The target is the ribonuclease P protein component.

Target sequence: MTPPEAPADSVRAGSDQPRAGLSRLAALKSDQVLKNRADFLRAARGPRVVTPGFVLQIRARGDDAPLRVGFTCSKKVGNAVARNRAKRRLREIARLELPAHGAAGTDYVLIGRHQVTATRDFEQMRRDLRAALAPK

Starting minibinder sequence: GYVYTILEEDADSVTFALVEMEDGDPDYDDENEARLSKEDAERAIALAEEGTDEAYAEIQRIIKEARQ

The two are predicted to dock like this:
Amino acid sequence: MTPPEAPADSVRAGSDQPRAGLSRLAALKSDQVLKNRADFLRAARGPRVVTPGFVLQIRARGDDAPLRVGFTCSKKVGNAVARNRAKRRLREIARLELPAHGAAGTDYVLIGRHQVTATRDFEQMRRDLRAALAPK
Amino acid sequence: GYVYTILEEDADSVTFALVEMEDGDPDYDDENEARLSKEDAERAIALAEEGTDEAYAEIQRIIKEARQ
Repeated sequence: MTPPEAPADSVRAGSDQPRAGLSRLAALKSDQVLKNRADFLRAARGPRVVTPGFVLQIRARGDDAPLRVGFTCSKKVGNAVARNRAKRRLREIARLELPAHGAAGTDYVLIGRHQVTATRDFEQMRRDLRAALAPK
Repeated sequence: GYVYTILEEDADSVTFALVEMEDGDPDYDDENEARLSKEDAERAIALAEEGTDEAYAEIQRIIKEARQ
């Protein structure tokens, strides 16, 4: 027994709009993280936005699947701790900003230049990413 | 294996990095980053798309020459 295809309008004209304060913190799923060479190559061809803390590559895939995100970082300082910190910070701003401000059907790659990525004020990095995601 | 990334692009040049794809977690060394002419960048990009060992070696030669 399958239910009929009902209208799925959870929001009607009117004011009943329940919104949990923590729903914006939904994690990106593991299948939304780019891991293969071909996806990184395709993103590298696309447009980019340079911010003070990282570079953002943006690739519209032309489909309606969920957004995906990848991370690249410089090994410039020979300190694995700083490199891990830079990647962790990029993953965190992506987790916080992409669900609400990213577009479906799109691959993003955040590219850390390590020193600045590890040291720039975290909230400023969040604002940088949000600005980079804004429509022009 | 390898991929690439473009860090900056201006009227005369492209800052290009050849990126290692070890363990699915790409990183790049400073020695694999260089500011290339537009012509050399186009060539390096095409080579990265080919993805052969010979192509990667040629990209490294391009980078080394540009860093001198």

Nothing here is measured: all structures and effects on binding are a model's predictions.

## Mutant 1

What does p.Thr5Val do in the binder's first strand?

Prediction: The modelled interface improves. Thr5 hydrogen-bonds to target Gln57, whereas valine, with a methyl in place of the hydroxyl, rests against target Ile111. A nonpolar contact seems to suit this spot better, even though a few contacts elsewhere lapse. This mutant becomes the baseline.

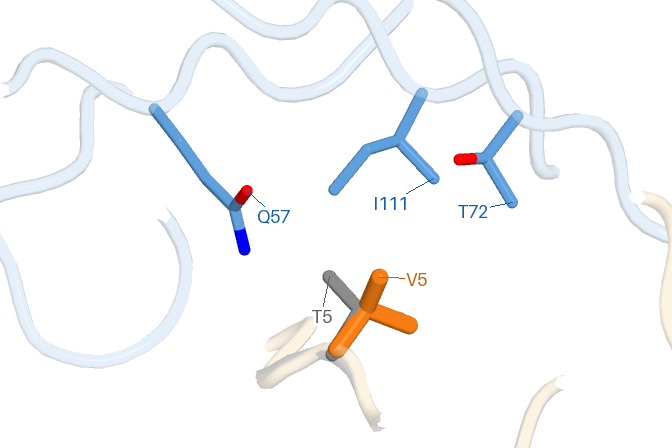
The p.Thr5Val swap beside target Gln57, Thr72 and Ile111, with the old side chain gray, the new one orange and target residues blue. Throughout, dashed lines are the polar contacts of just the one model drawn; the text follows the consensus of the predictions, so the two can differ.

## Mutant 2

How does p.Leu7Gln/p.Glu9Tyr, on the same strand, fare?

Prediction: Predicted binding is sharply reduced, and the model cannot place the binder reliably. In the baseline, Leu7 lies against target Arg113 and Glu9 forms a salt bridge with target Arg48. Losing either the hydrocarbon surface or the charge could be responsible.

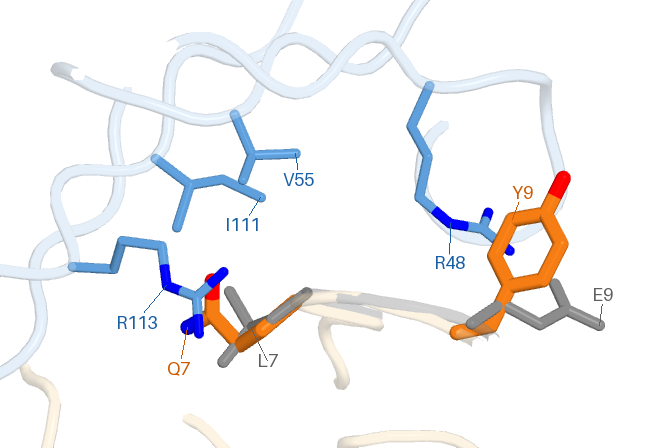
The p.Leu7Gln/p.Glu9Tyr swaps, overlaid on the baseline pose near target Arg48, Val55, Ile111 and Arg113.

## Mutant 3

What follows from p.Leu7Met/p.Glu8Asp/p.Met21Tyr, across the first two strands?

Prediction: The combination is predicted to be harmful. Binder residue 7 shifts from target Arg113 to Ile111, and the shorter Asp8 loses a salt bridge to that arginine. Tyr21 keeps methionine's contacts with target Arg37 and Phe40, reaches Asn36 and hydrogen-bonds to the Lys35 backbone. These gains may not compensate for releasing Arg113.

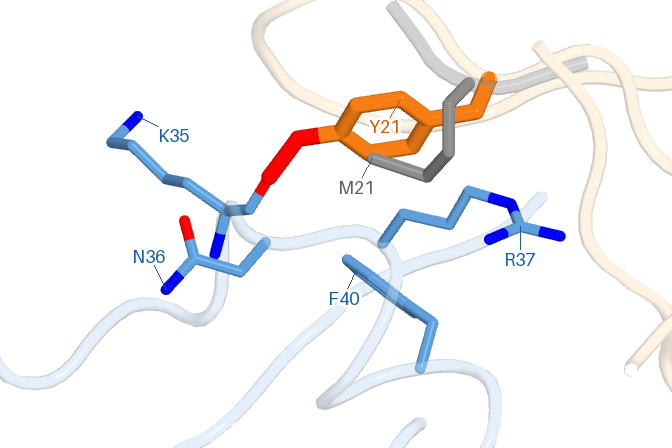
The p.Met21Tyr swap among target Lys35, Asn36, Arg37 and Phe40.

## Mutant 4

Does removing a hydroxyl with p.Tyr56Phe, in the second helix, matter?

Prediction: The modelled interface deteriorates. Tyr56 hydrogen-bonds to target Arg37; phenylalanine still touches the arginine but cannot make that bond. The hydroxyl therefore appears to contribute something the ring alone does not.

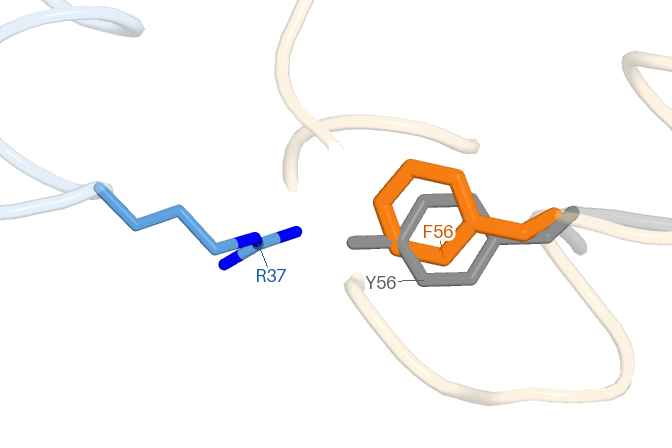
The p.Tyr56Phe swap next to target Arg37.

## Mutant 5

What happens with p.Leu7Ser/p.Glu49Lys/p.Tyr56Arg, spanning the first strand and both helices?

Prediction: Predicted binding is greatly reduced, with no dependable pose. The swaps remove leucine's packing against target Arg113, glutamate's salt bridge to Arg45 and tyrosine's bond to Arg37. Two new positive charges facing arginines plausibly cause repulsion, though no swap is isolated.

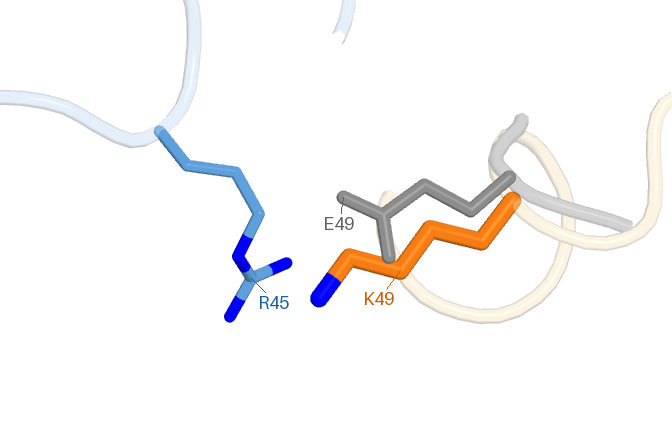
The p.Glu49Lys swap, superimposed on the baseline pose beside target Arg45.

## Mutant 6

What is the effect of p.Tyr4Leu/p.Gly24Phe?

Prediction: The pair is predicted to be very harmful, leaving the binder's placement uncertain. First-strand Tyr4 covers target Leu41 and Ala44, while Gly24 sits in a loop without a steady partner. Leucine may cover that patch poorly, or the loop may need glycine's flexibility.

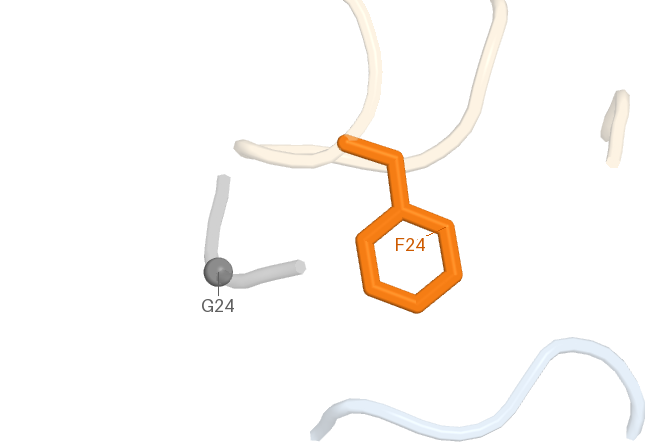
The p.Gly24Phe swap on the baseline pose, with no target residue near enough to draw.

## Mutant 7

How does the third strand respond to p.Pro26Ala/p.Asp27Glu?

Prediction: Predicted binding is improved. Ala26 retains proline's backbone hydrogen bond to target Cys73 and its contact with Phe40, and adds Thr72. Asp27 pairs only with target Lys87, whereas Glu27, one methylene longer, also bridges to Arg83. That reach may help, though either swap could matter. Both enter the baseline.

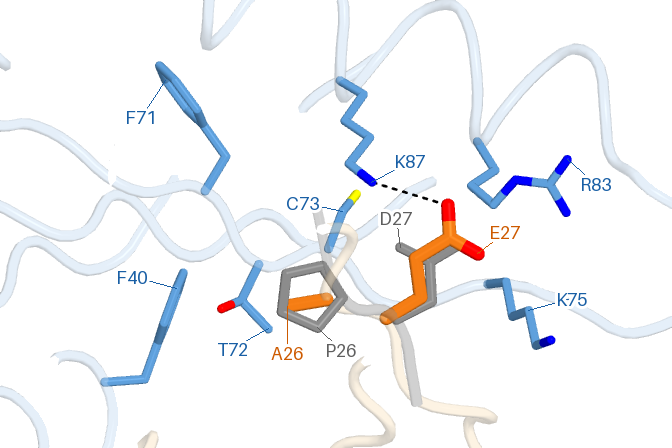
The p.Pro26Ala/p.Asp27Glu swaps facing target Phe40, Thr72, Cys73, Arg83 and Lys87.

## Mutant 8

What does the larger ring of p.Tyr56Trp do in the second helix?

Prediction: This swap is predicted to be harmful. Tryptophan loses tyrosine's hydrogen bond to target Arg37 and finds no lasting contact. The backbone of binder Ala48 also releases Arg37, suggesting that tyrosine helps hold the arginine in place.

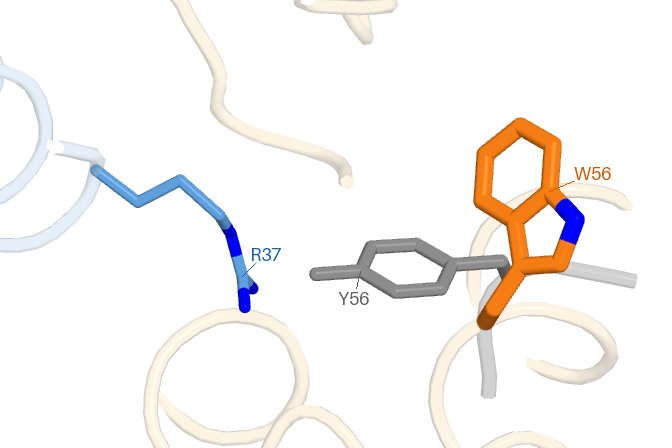
The p.Tyr56Trp swap near target Arg37.

## Mutant 9

What comes of introducing two charges with p.Gly24Lys/p.Tyr28Glu?

Prediction: The modelled interface deteriorates severely. Third-strand Tyr28 lies along target Thr72, Cys73 and Ser74, with backbone bonds to Cys73 and Lys75; glutamate merely grazes Lys75. Loop residue 24 loses its faint contacts, and binder Ala26 its backbone bond. The pairing between binder and target strands apparently comes undone.

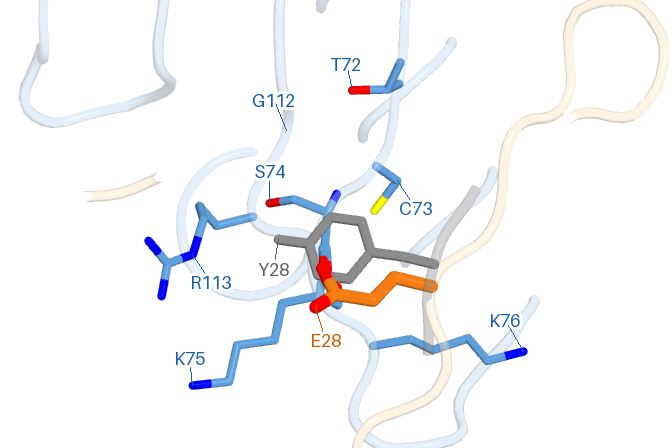
The p.Tyr28Glu swap along target Thr72, Cys73, Ser74 and Lys75.

## Mutant 10

How does p.Glu8Asp/p.Met21Leu/p.Glu49Trp compare with the baseline?

Prediction: The trio is predicted to be helpful. In the first helix, Trp49 trades a salt bridge with target Arg45 for packing on Leu41 and Arg42 and a backbone bond to Arg37, while binder Glu42 takes over the bridge. Leu21 keeps target Arg37 and Phe40 but drops Asn36, and residue 8, previously unengaged, just brushes target Arg48. Tryptophan's broad surface is a plausible but unisolated cause. All three swaps carry forward.

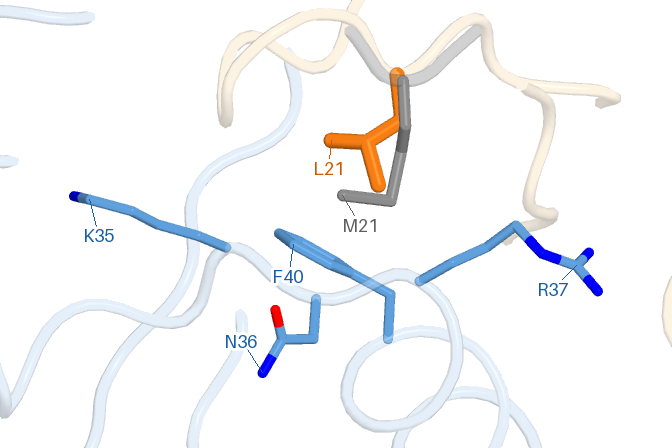
The p.Met21Leu swap beside target Lys35, Asn36, Arg37 and Phe40.

## Mutant 11

What results from p.Leu21Tyr/p.Ala26Pro, in the second and third strands?

Prediction: Predicted binding is reduced. Both positions keep their partners, with Tyr21 adding target Lys35 and Pro26 adding Phe40, while binder Trp49 loses its backbone bond to target Arg37. The local contacts do not explain the decline.

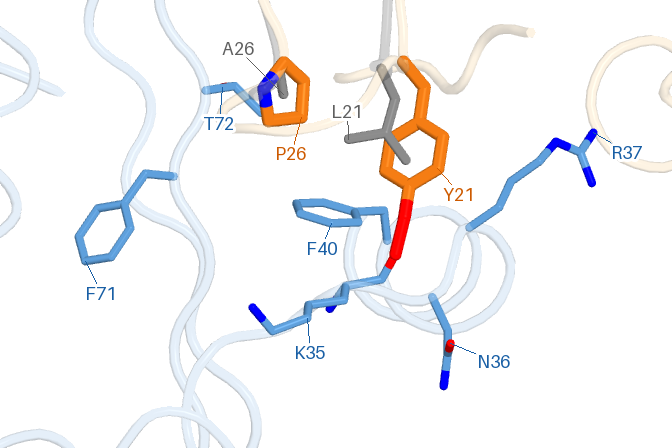
The p.Leu21Tyr/p.Ala26Pro swaps near target Lys35, Arg37, Phe40 and Thr72.

## Mutant 12

Where does p.Leu7Glu/p.Leu21Phe/p.Gly24Pro lead?

Prediction: The set is predicted to be strongly harmful, and no trustworthy pose emerges. Baseline Leu7 touches target Ile111 and Arg113, Leu21 meets target Arg37 and Phe40, and Gly24 skims target Lys35. A charge beside isoleucine, a bulkier ring or a stiffened loop could each interfere.

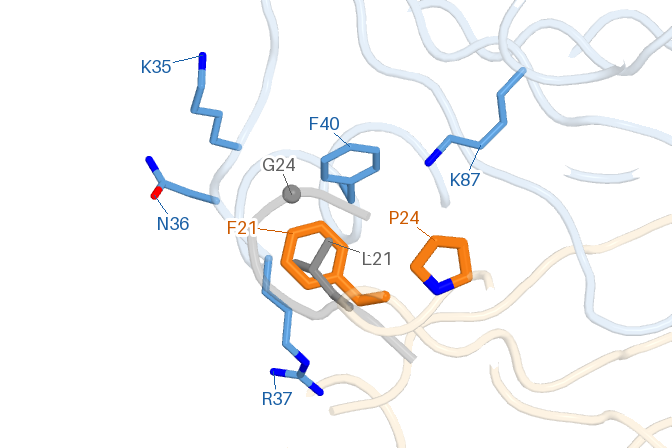
The p.Leu21Phe/p.Gly24Pro swaps with target Lys35, Arg37, Phe40 and Lys87.

## Mutant 13

What does p.Glu33His change in the fourth strand?

Prediction: The modelled interface deteriorates. Glu33 forms a salt bridge with target Arg113, whereas the mostly neutral histidine has no stable partner. A new bridge from binder Asp30 to target Lys76 apparently fails to compensate.

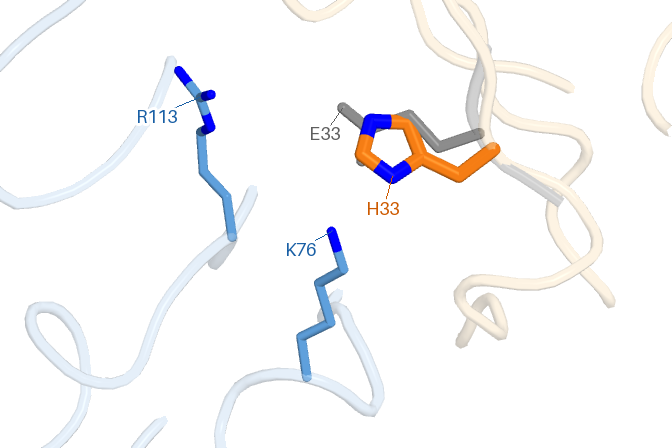
The p.Glu33His swap near target Lys76 and Arg113.

## Mutant 14

How do the second and third strands take p.Val19Tyr/p.Ala26Gly?

Prediction: Predicted binding is greatly reduced. Tyr19 touches target Thr72 as valine does. Gly26 stays bonded to target Cys73 but replaces alanine's packing on Thr72 with a backbone hydrogen bond. Contacts with target Arg37, Arg45 and Arg113 lapse elsewhere, perhaps because tyrosine crowds the interface or glycine loosens the strand.

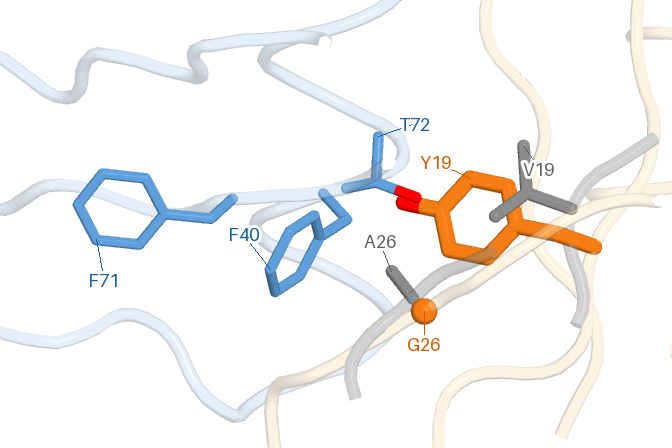
The p.Val19Tyr/p.Ala26Gly swaps beside target Phe40, Phe71 and Thr72.

## Mutant 15

What about p.Ile6Leu/p.Asp25Thr, in the first and third strands?

Prediction: Together they are predicted to be harmful. Leu6 preserves isoleucine's packing and backbone bond with target Arg48, but neutral Thr25 cannot keep aspartate's salt bridge to target Lys87. The lost charge is the more visible explanation, although leucine also favors strands less than isoleucine does.

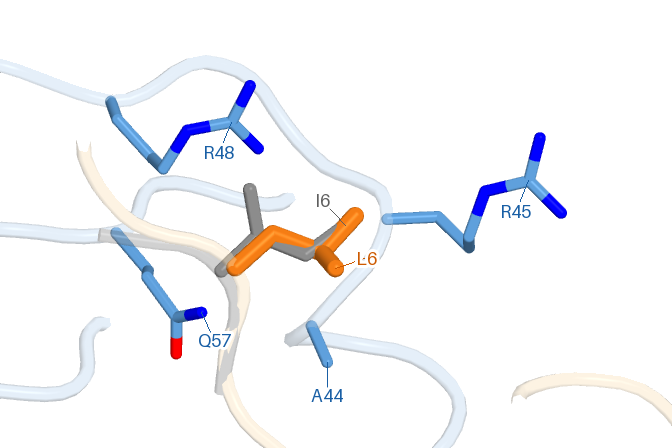
The p.Ile6Leu swap among target Ala44, Arg45, Arg48 and Gln57.

## Mutant 16

How does p.Val3Ser play out in the first strand?

Prediction: Predicted binding is reduced. Val3 nestles against target Arg37, Phe40 and Leu41, while serine reaches only Leu41. A small polar side chain probably leaves this largely nonpolar surface underfilled.

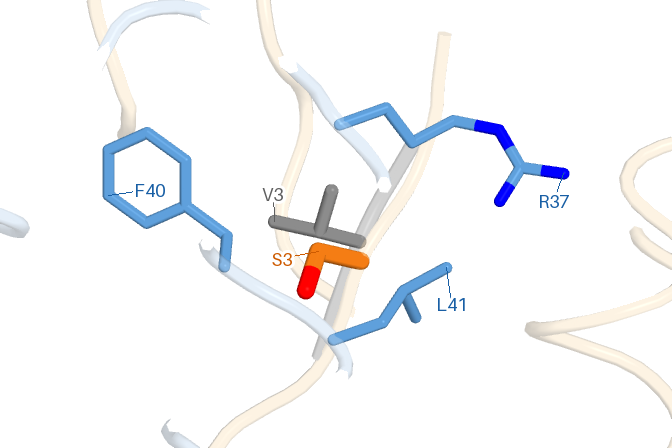
The p.Val3Ser swap facing target Arg37, Phe40 and Leu41.

## Mutant 17

Does neutralizing a second-strand acid with p.Glu20Gln matter?

Prediction: Predicted binding is essentially unchanged. Glu20 only grazes target Lys75 in the baseline and glutamine makes no steady contact, so there seems little to lose. The baseline keeps Glu20.

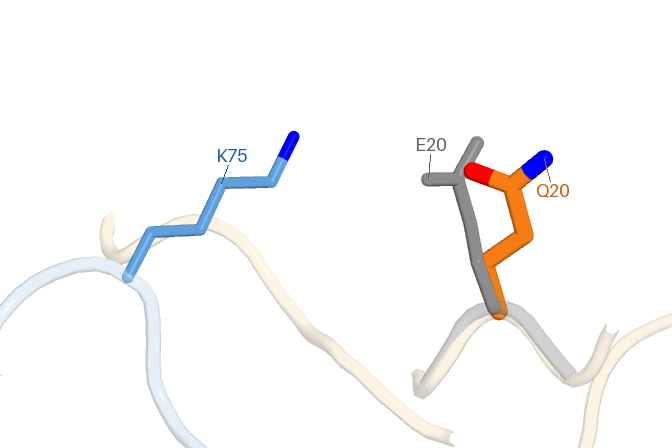
The p.Glu20Gln swap near target Lys75.

## Mutant 18

What does p.Ala26Val/p.Tyr56Asp do to the third strand and second helix?

Prediction: The modelled interface deteriorates sharply. Val26 keeps alanine's contacts with target Thr72 and Cys73, but Asp56 loses tyrosine's bond to target Arg37. Despite its complementary charge, aspartate is probably too short to reach; valine's bulk may also contribute.

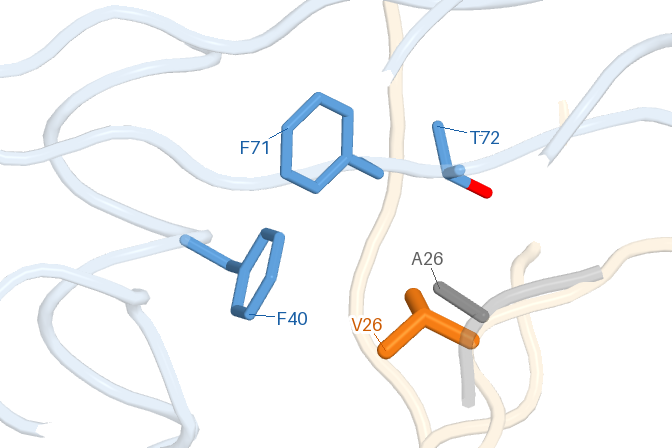
The p.Ala26Val swap beside target Phe40, Phe71 and Thr72.

## What the predictions favor

The best design is mutant 10, carrying p.Thr5Val/p.Glu8Asp/p.Met21Leu/p.Pro26Ala/p.Asp27Glu/p.Glu49Trp. Its predicted binding is greatly improved over the start, and its interface is modelled with confidence.

Final sequence: GYVYVILDEDADSVTFALVELEDGDAEYDDENEARLSKEDAERAIALAWEGTDEAYAEIQRIIKEARQ

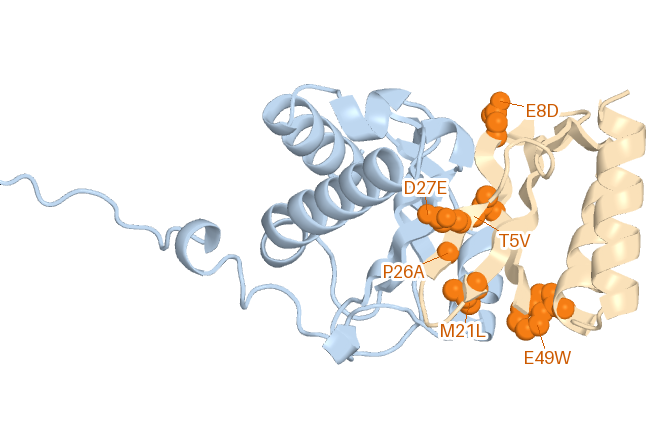
The final complex, with the target pale blue, the binder pale orange and side chains that differ from the start as orange spheres.

The predictions favor a binder that covers the target's nonpolar patches and pairs with its strand. Binder Val3, Tyr4, Leu21 and Trp49 cover the target helix around Phe40 and Leu41, while binder Val5, Leu7 and Val19 supply aliphatic surface around target Thr72 and Ile111. Small Ala26 and aromatic Tyr28 line the binder strand that bonds to the backbone of target Cys73 and Lys75.

Around this core, the model prefers acids that reach a basic partner: binder Glu9, Asp25, Glu27, Glu33 and Glu42 meet target Arg48, Lys87, Arg83, Arg113 and Arg45, respectively. At binder position 56 it favors tyrosine, which hydrogen-bonds to target Arg37.

Single swaps give the clearest predicted warnings, against small polar residues at binder positions 3 and 5, histidine at 33 and other aromatics at 56. Combined swaps more tentatively argue against positive charges facing target arginines, polar residues at 7, and replacing Gly24 or Tyr28.